# Nanobody variants against a DUF4442 domain-containing protein

The target was a DUF4442 domain-containing protein from Spirochaetota.

Target sequence: MKITDLPYNLFLGIKESENSEYILQLDDSPKYLNHLETVHASALFSLAEATSGTFLISAFSDSSLIDNVVPVVRKVDVKYKKPSKGIVLSKATFNNIDSNEIILKLDQKGRVILDIKVELFTEDGINVFESIFTWFVQKIVKEK

Starting nanobody, numbered sequentially along the chain: EVQLVESGGGLVQAGGSLRLSCVASGITIAKAFLAWYRQPPGNERDWVATIYLEVTNYADSVKGRFTVSRDNAKNTLYLQMNSLEPEDTATYYCWDRWNKIWGQGTLVTVSS

This is the structural model for those sequences.
């Protein structure tokens, strides 16, 4: 199941971006606006969190691996850079680790800690939000 | 409505190269979670390679020899296979994780 198909993200209106350069988006809607008519900080954060979770999935080699781990966000560092209006678009990258290292650590230690950088942009490419999501990923222990 | 159609399989000499194609319909390949699997004769389906959000992953047995890529304009996933070995003989399938759809497969036979 895609992260965007989760009931909370459907409720929020978080969806895949129509622009192939970006991962996810919030549409231009008054429902996201704060009292200053800019996109609410909590809407930006929700988009960024969904983006980090979506991007984390890209680290896993096949579907059976993703179904056998428990990922949780441990910590997030956020910088709200500029006010935004209109459509908001997301990008993500791994921060100083690659997917091979993630898999190796999971295989060797049953767990890995990794950072995912998420940046949010307006349609004109203005960076309005930066974050580092620290994920803790642990293999499911099936011994009973 | 989602369909995946593989092509490009055939008979090739050891050390040779082959490029497989998987043409998708009913999905946008740029956003899809796609993989190549292979099934050697008499064996189970084994994972080969994955591409999602421009991140690629490979099984250890094919690293450095196989490359996954895609052409968004043609809605097509590729598997470039170099330095082929007889143990690479298998039916190769493309897989869409989100829709849980397999292609029909394309047979690759590597002769010694």
């Amino acid at each position: 199941m895609k992260i965007t198909d989760l009931p909370y993200n459907l409720f929020l209106g978080i969806k895949e971006s129509e622009n192939s350069e970006y991962i996810l988006q919030l549409d231009d809607s008054p429902k996201y606006l704060n009292h200053l008519e800019t996109v609410h900080a909590s809407a930006l954060f929700s988009l960024a969190e969904a983006t980090s979770g979506t991007f984390l999935i890209s680290a896993f080699s096949d579907s059976s691996l993703i179904d056998n781990v428990v990922p949780v966000v441990r910590k997030v560092d956020v910088k709200y850079k500029k006010p935004s209006k209109g459509i908001v678009l997301s990008k993500a990258t791994f921060n100083n680790i690659d997917s091979n290292e993630i898999i190796l650590k999971l295989d060797q230690k049953g767990r890995v800690i990794l950072d995912i950088k998420v940046e949010l942009f307006t349609e004109d490419g203005i960076n309005v939000f930066e974050s580092i999501f620290t994920w803790f990923v642990q293999k499911i222990v099936k011994e009973k | 409505e989602v369909q995946l159609v593989e092509s490009g399989g055939g008979l090739v000499q050891a050390g040779g190269s082959l490029r497989l194609s998987c043409v998708a319909s009913g999905i946008t390949i740029a956003k899809a979670f796609l993989a190549w699997y292979r099934q050697p004769p008499g064996n189970e389906r084994d994972w080969v390679a994955t591409i999602y959000l421009e991140v690629t992953n490979y099984a250890d047995s094919v690293k450095g020899r196989f490359t996954v890529s895609r052409d968004n304009a043609k809605n097509t996933l590729y598997l470039q296979m170099n330095s082929l070995e007889p143990e690479d003989t298998a039916t190769y399938y493309c897989w869409d994780r989100w829709n849980k759809i397999w292609g029909q497969g394309t047979l690759v036979t590597v002769s010694s």

All structures and effects on binding described here were computed, and none was tested by experiment.

## CDR2 and binder position 97

The first variant changed tyrosine 52 to valine, threonine 56 to leucine and arginine 97 to lysine. It was predicted to bind far less strongly than the starting design, the first incumbent. Tyr52 had packed on the target's Ile57 and Ser58, Thr56 had grazed Ser99, and Arg97 had rested on Ser63 and formed a salt bridge with Asp67. Lysine kept the charge, but no reliable pose emerged, and no single mutation could be blamed.

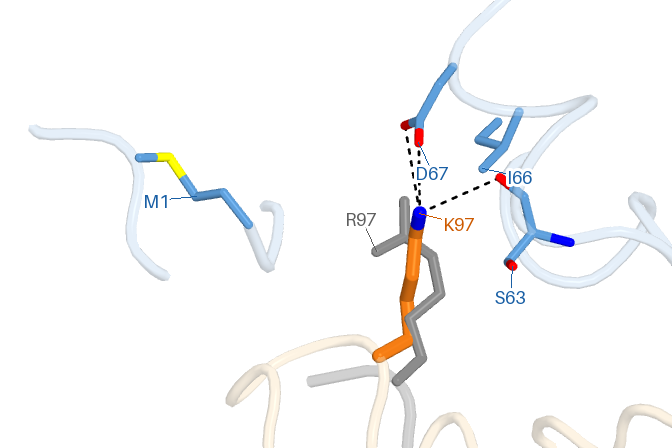
Arginine 97 to lysine near the target's Ser63 and Asp67, with the old side chain gray, the new one orange and target residues blue. These views use one predicted model apiece and draw its polar contacts as dashes; the text goes by what most predictions agree on, which may be fewer bonds.

The binder bearing tyrosine 52 to histidine, leucine 53 to glycine and arginine 97 to asparagine was modelled to engage the target far less tightly. Leu53 had packed against the target's Ile23, Thr54, Phe55 and Ser58. Glycine has no side chain to cover that partly hydrophobic patch, one possible reason why the complex could not be placed with confidence.

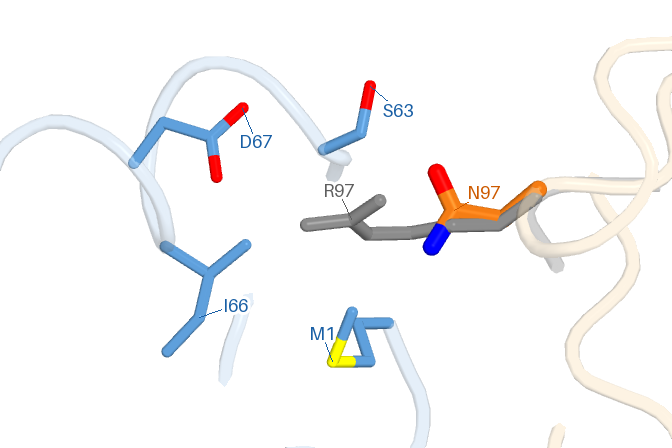
Arginine 97 to asparagine, overlaid on the earlier pose, near the target's Ser63 and Asp67.

Next came lysine 31 to glutamine, threonine 50 to leucine and asparagine 57 to glutamine. All told, predicted binding was much weaker. Each original residue had hydrogen-bonded to target backbone: Lys31 at Asn19 and Tyr22, Thr50 at Ser61, and Asn57 at Ser58. Leucine lacks threonine's hydroxyl and the glutamines altered reach, which may have broken these bonds, though the pose was too uncertain to tell.

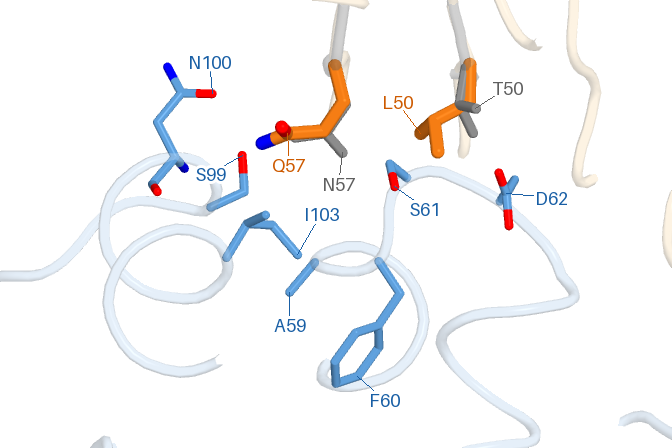
Asparagine 57 to glutamine and threonine 50 to leucine, overlaid on the earlier pose, near the target's Ser61 and Ser99.

Arginine 97 to serine, made alone, was a large predicted upgrade to binding and became the incumbent. The salt bridge to the target's Asp67 disappeared, but Ser97 hydrogen-bonded to Asp62 and Ser63, with backbone groups taking part. The binder's Phe33 gained packing on Ser61 through Ser63, although its Trp47 lost a hydrogen bond and its Asn57 some packing at Ser61. The small hydroxyl side chain probably let this target loop settle closer.

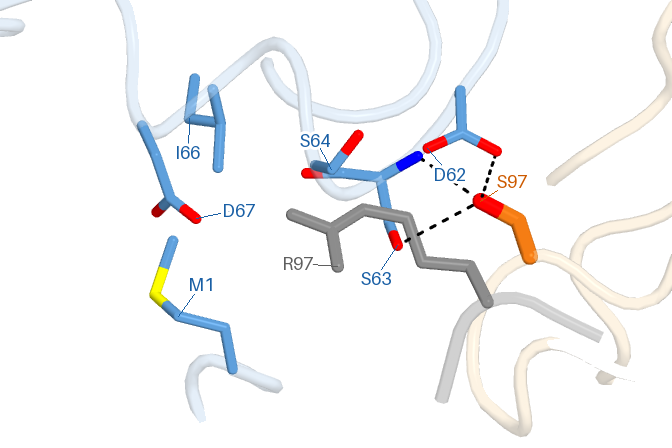
Arginine 97 to serine near the target's Asp62, Ser63 and Asp67.

## Around the target's Ser58 and the Ser61 loop

A variant with tyrosine 52 to phenylalanine, asparagine 57 to tyrosine and tyrosine 58 to glutamine seemed, in the prediction, to bind far less strongly than the incumbent. The binder's Tyr58 had made no steady contact, whereas Asn57 had hydrogen-bonded to the target's Ser58 backbone and Ser99. A bulky ring might not fit that polar site, but there was no dependable pose to check.

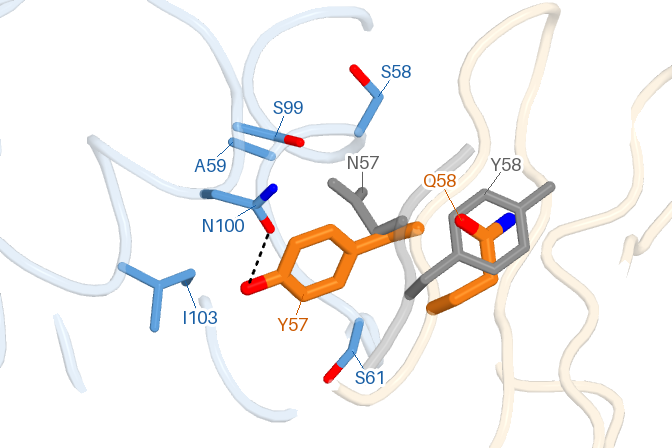
Asparagine 57 to tyrosine and tyrosine 58 to glutamine near the target's Ser58, Ser61 and Ser99.

With leucine 34 to isoleucine, glutamate 54 to glutamine and serine 97 to arginine, the binder was expected to engage much less tightly. Positions 34 and 54 had no steady target contact before or after. Arg97 regained the salt bridge with the target's Asp67 and packed on Ser63 and Ile66, but the serine's hydrogen bonds vanished, as did Phe33's packing on the loop. This reversal of the earlier gain pointed to arginine as the likely cause.

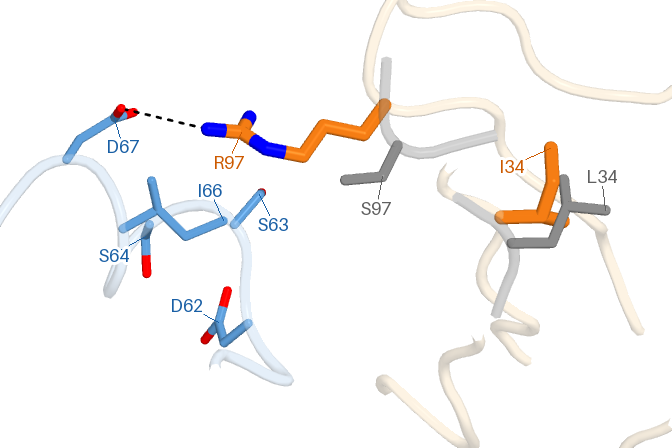
Serine 97 to arginine and leucine 34 to isoleucine near the target's Asp62, Ser63 and Asp67.

The single mutation alanine 35 to threonine, in CDR1, gave far weaker computed binding. Ala35 had only brushed the target's Ser61, and Thr35 made no steady contact. The binder's Phe33 lost Ser61 and Asp62 while gaining Ile66, Trp95 lost its hydrogen bond to Asp62, and Trp47 regained one to Ser61. The larger, branched side chain apparently disturbed how its neighbors met the loop.

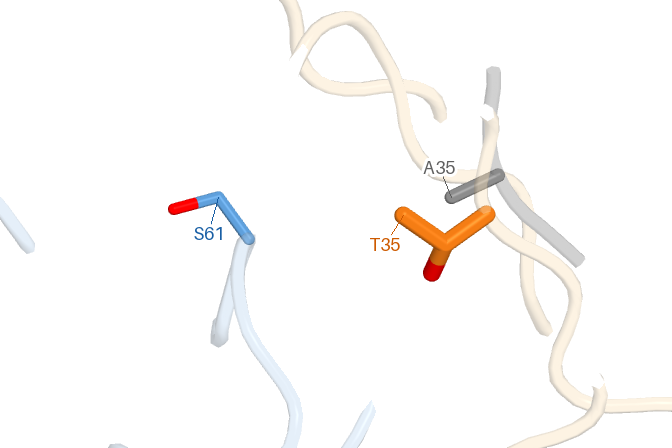
Alanine 35 to threonine beside the target's Ser61.

Combining threonine 50 to serine, valine 55 to leucine and serine 97 to glycine amounted to a large predicted downgrade. Thr50 had packed on and hydrogen-bonded to the target's Ser61, and Val55 had sat against Phe55, Ser58 and Phe94. Glycine also removed the hydroxyl that served Asp62 and Ser63. With no trustworthy pose, these changes could not be separated.

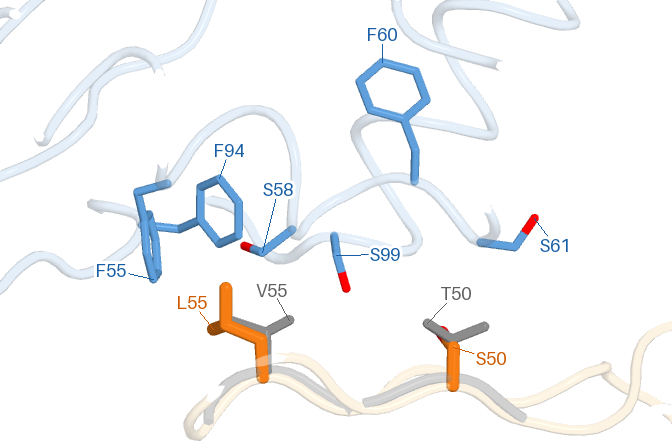
Valine 55 to leucine and threonine 50 to serine, overlaid on the earlier pose, near the target's Phe55, Ser61 and Phe94.

The variant carrying lysine 31 to leucine, tyrosine 52 to lysine and serine 97 to threonine appeared to bind far less strongly in the model. Leucine could not reproduce Lys31's hydrogen bonds to the target backbone at Ser17 and Tyr22, and a flexible charge replaced the ring lying on Ile57 and Ser58. Either might have mattered, as might threonine's extra methyl, but the binding mode was unresolved.

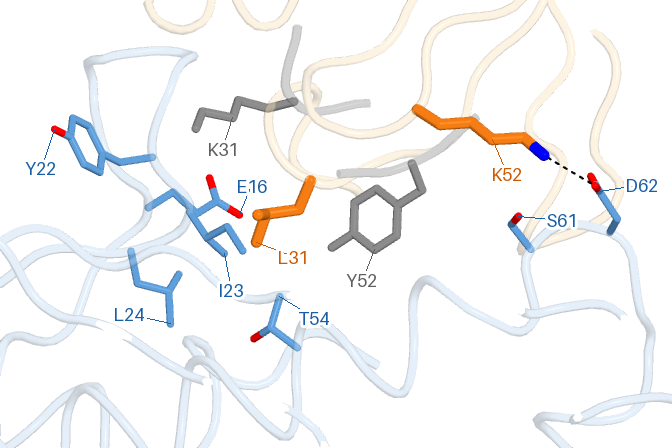
Lysine 31 to leucine and tyrosine 52 to lysine near the target's Glu16, Tyr22 and Thr54.

The binder bearing threonine 50 to glutamine, glutamate 54 to threonine and serine 97 to asparagine was predicted to hold the target far less tightly. Gln50 still packed on the target's Ser61, but its backbone partner became Phe60, and the binder's new Thr54 only skimmed Phe55. Asn97 barely reached Ser63, and Phe33 lost its packing on the loop. The longer polar side chains may have held that loop away.

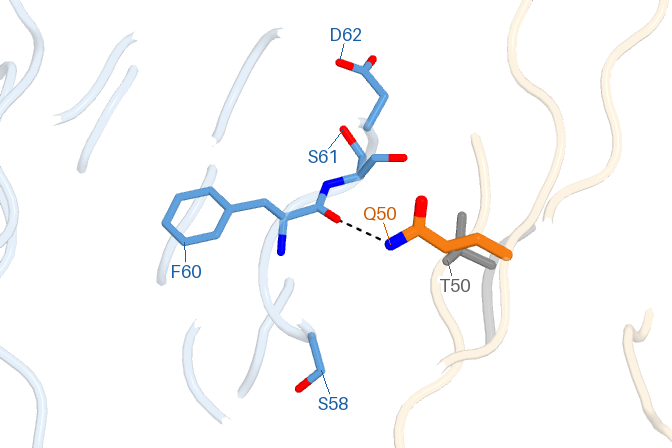
Threonine 50 to glutamine near the target's Phe60 and Ser61.

Phenylalanine 33 to methionine, alanine 35 to valine and serine 97 to aspartate together weakened predicted binding. Met33 kept the target's Asp62 and Ser63 but lost Ile57 and Ser61, while Val35, like alanine, grazed Ser61. Asp97 still hydrogen-bonded to Ser63 but put a negative charge beside Asp62, a likely repulsion. The binder's Trp95 lost its bond to Asp62, and Lys31 its bond to Ser17.

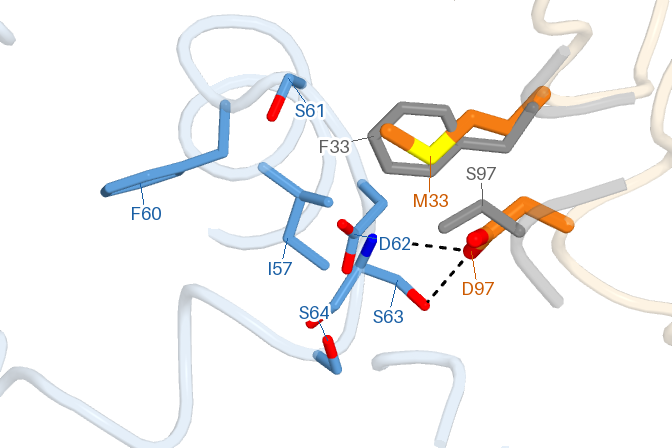
Phenylalanine 33 to methionine and serine 97 to aspartate near the target's Ile57, Asp62 and Ser63.

## The aromatic positions facing the target's Ile57

Changing phenylalanine 33 to threonine, valine 55 to isoleucine and lysine 100 to asparagine was a large downgrade in modelled binding. Phe33 had spanned the target's Ile57 and Ser61 through Ser63, a surface that threonine is probably too small to cover. Isoleucine added bulk where valine had met Phe55 and Phe94, and Lys100 had scarcely touched Ser64. No credible pose was found.

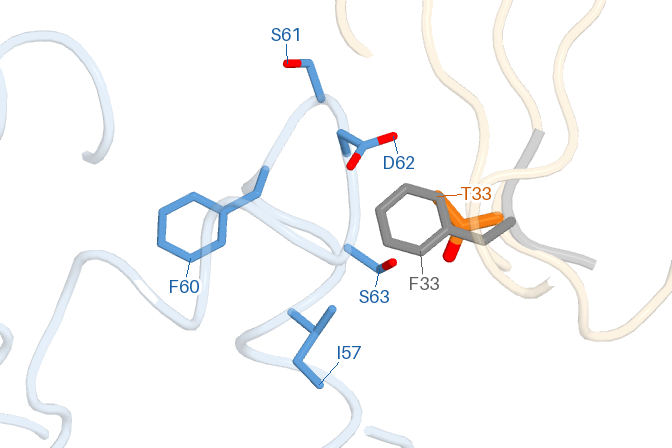
Phenylalanine 33 to threonine, overlaid on the earlier pose, near the target's Ile57 and Ser61 through Ser63.

On its own, tryptophan 98 to tyrosine seemed to make binding far weaker in the prediction. Trp98, in CDR3, had packed on the target's Met1, Lys2, Ile57 and Ser63. The smaller ring may have covered too little in this background, but the variant's placement was too uncertain for contacts to explain the result.

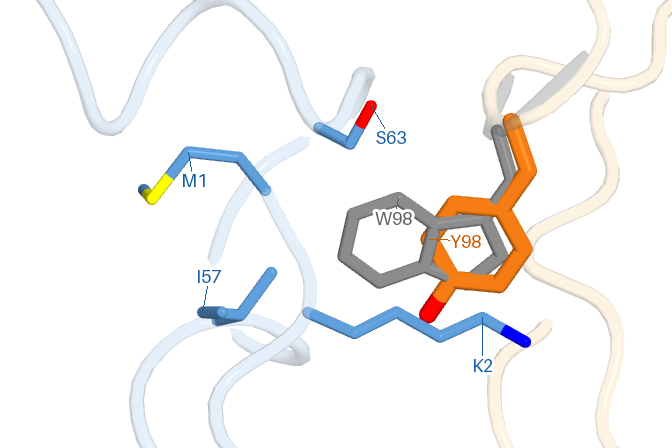
Tryptophan 98 to tyrosine, overlaid on the earlier pose, near the target's Met1, Lys2, Ile57 and Ser63.

The binder bearing only phenylalanine 33 to histidine was computed to engage less tightly than the incumbent. His33 kept the packing on the target's Ser61 through Ser63 and added a hydrogen bond to the Phe60 backbone, but lost Ile57. The binder's Ser97 gave up bonds to Asp62 and Ser63, and Leu53 left Ser58. Here the new bond apparently did not repay those losses.

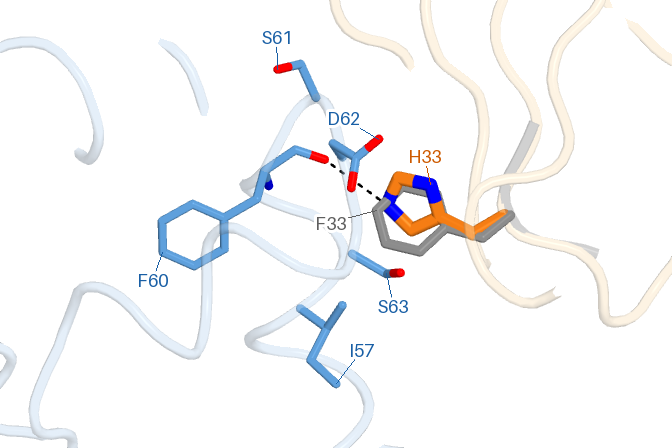
Phenylalanine 33 to histidine near the target's Ile57, Phe60 and Ser61.

The next variant joined phenylalanine 33 to histidine, tyrosine 52 to histidine and tryptophan 98 to tyrosine. All told, it was predicted to bind more strongly, and it became the incumbent. His33 retained all of phenylalanine's packing and hydrogen-bonded to the target backbone at Ile57 and Phe60. His52 kept Ile57 and Ser58, reached Thr54 and added hydrogen bonds with Ser58. Tyr98 held Met1, Lys2 and Ser63 but not Ile57.

Elsewhere, the binder's Lys31 traded its Ser17 bond for packing on Glu16 and Ser17, Leu53 left Ser58, and Ser97 lost its Asp62 bond. Since His33 and Tyr98 had each been unfavorable alone, the smaller rings probably fitted as a set, with the histidines supplying polar partners for the target's helix.

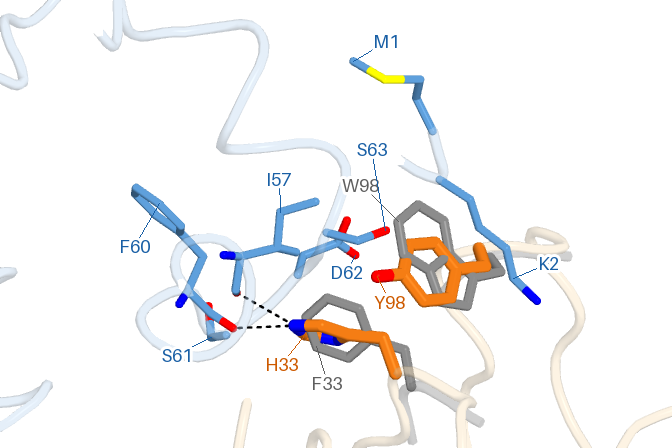
Phenylalanine 33 to histidine and tryptophan 98 to tyrosine near the target's Met1, Ile57, Phe60 and Ser63.

## CDR2 and the rim of the interface

Alanine 30 to serine, leucine 34 to isoleucine and glutamate 54 to glutamine made a predicted upgrade, and all were carried forward. Ser30, like alanine, only brushed the target's Ser20, and Ile34 made no steady contact. Where glutamate had not engaged, Gln54 packed on Phe55 and hydrogen-bonded to the Ala92 backbone, although His52 lost Ile57 and its backbone-mediated bonds with Ser58. A neutral amide can donate a hydrogen bond where a carboxylate cannot, making Gln54 a plausible contributor. It was never isolated, however, and had made no such contacts in the earlier Arg97 variant.

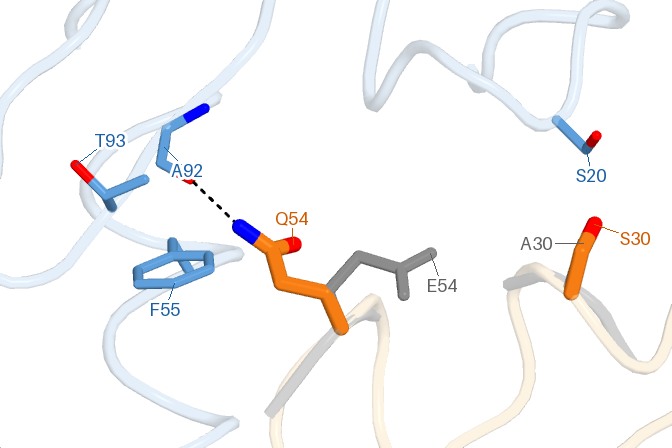
Glutamate 54 to glutamine and alanine 30 to serine near the target's Ser20, Phe55 and Ala92.

The variant with leucine 53 to alanine, asparagine 57 to aspartate and lysine 100 to glutamine appeared to bind far less strongly in the model. Leu53 had packed on the target's Ile23 and Phe55, Asn57 had bonded to Ser58 and Ser99, and Lys100 had by then formed a salt bridge with Asp62. The mutations removed hydrophobic bulk, a hydrogen-bond donor and a positive charge, any of which could explain why no convincing pose remained.

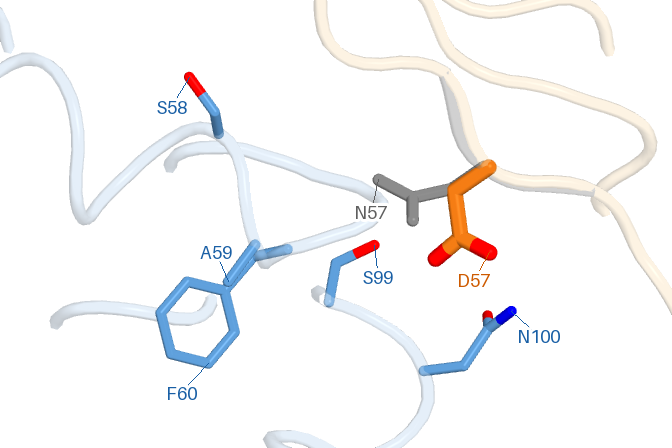
Asparagine 57 to aspartate, overlaid on the earlier pose, near the target's Ser58 and Ser99.

## What the target wants from a binder

The best design carried Ser30, His33, Ile34, His52, Gln54, Ser97 and Tyr98. Its interface was modelled with confidence, and it was predicted to bind far more strongly than the start.

Final sequence: EVQLVESGGGLVQAGGSLRLSCVASGITISKAHIAWYRQPPGNERDWVATIHLQVTNYADSVKGRFTVSRDNAKNTLYLQMNSLEPEDTATYYCWDSYNKIWGQGTLVTVSS

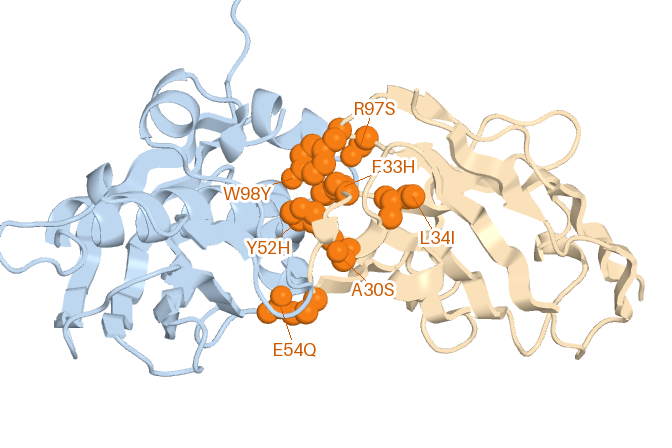
The final complex, with the target pale blue, the binder pale orange and side chains that differ from the start as orange spheres.

The predictions favored close, polar contact with the target's Ile57 through Ser63. The clearest preference was for serine at binder position 97, bonding to Ser63. His33, His52 and Tyr98 were favored as a group, with the histidines combining ring packing and hydrogen bonds. The binder's Thr50 and Asn57 supplied compact polar partners for Ser61 and Ser58, Trp47 packed on Ser61, and Trp95 and a positive Lys100 met Asp62.

Beside this stretch, the models favored aliphatic Leu53 and Val55 on the target's Ile23, Phe55 and Phe94, a neutral Gln54 near Ala92, and Lys31 reaching backbone at Ser17 and Tyr22. These preferences were less certain, because those positions changed only in combinations.

The predictions argued against arginine at binder position 97 despite its salt bridge, against branching at position 35, and probably against a negative charge beside the target's Asp62. They also disfavored introducing His33 or Tyr98 singly, so the rings around the target's Ile57 are best judged together.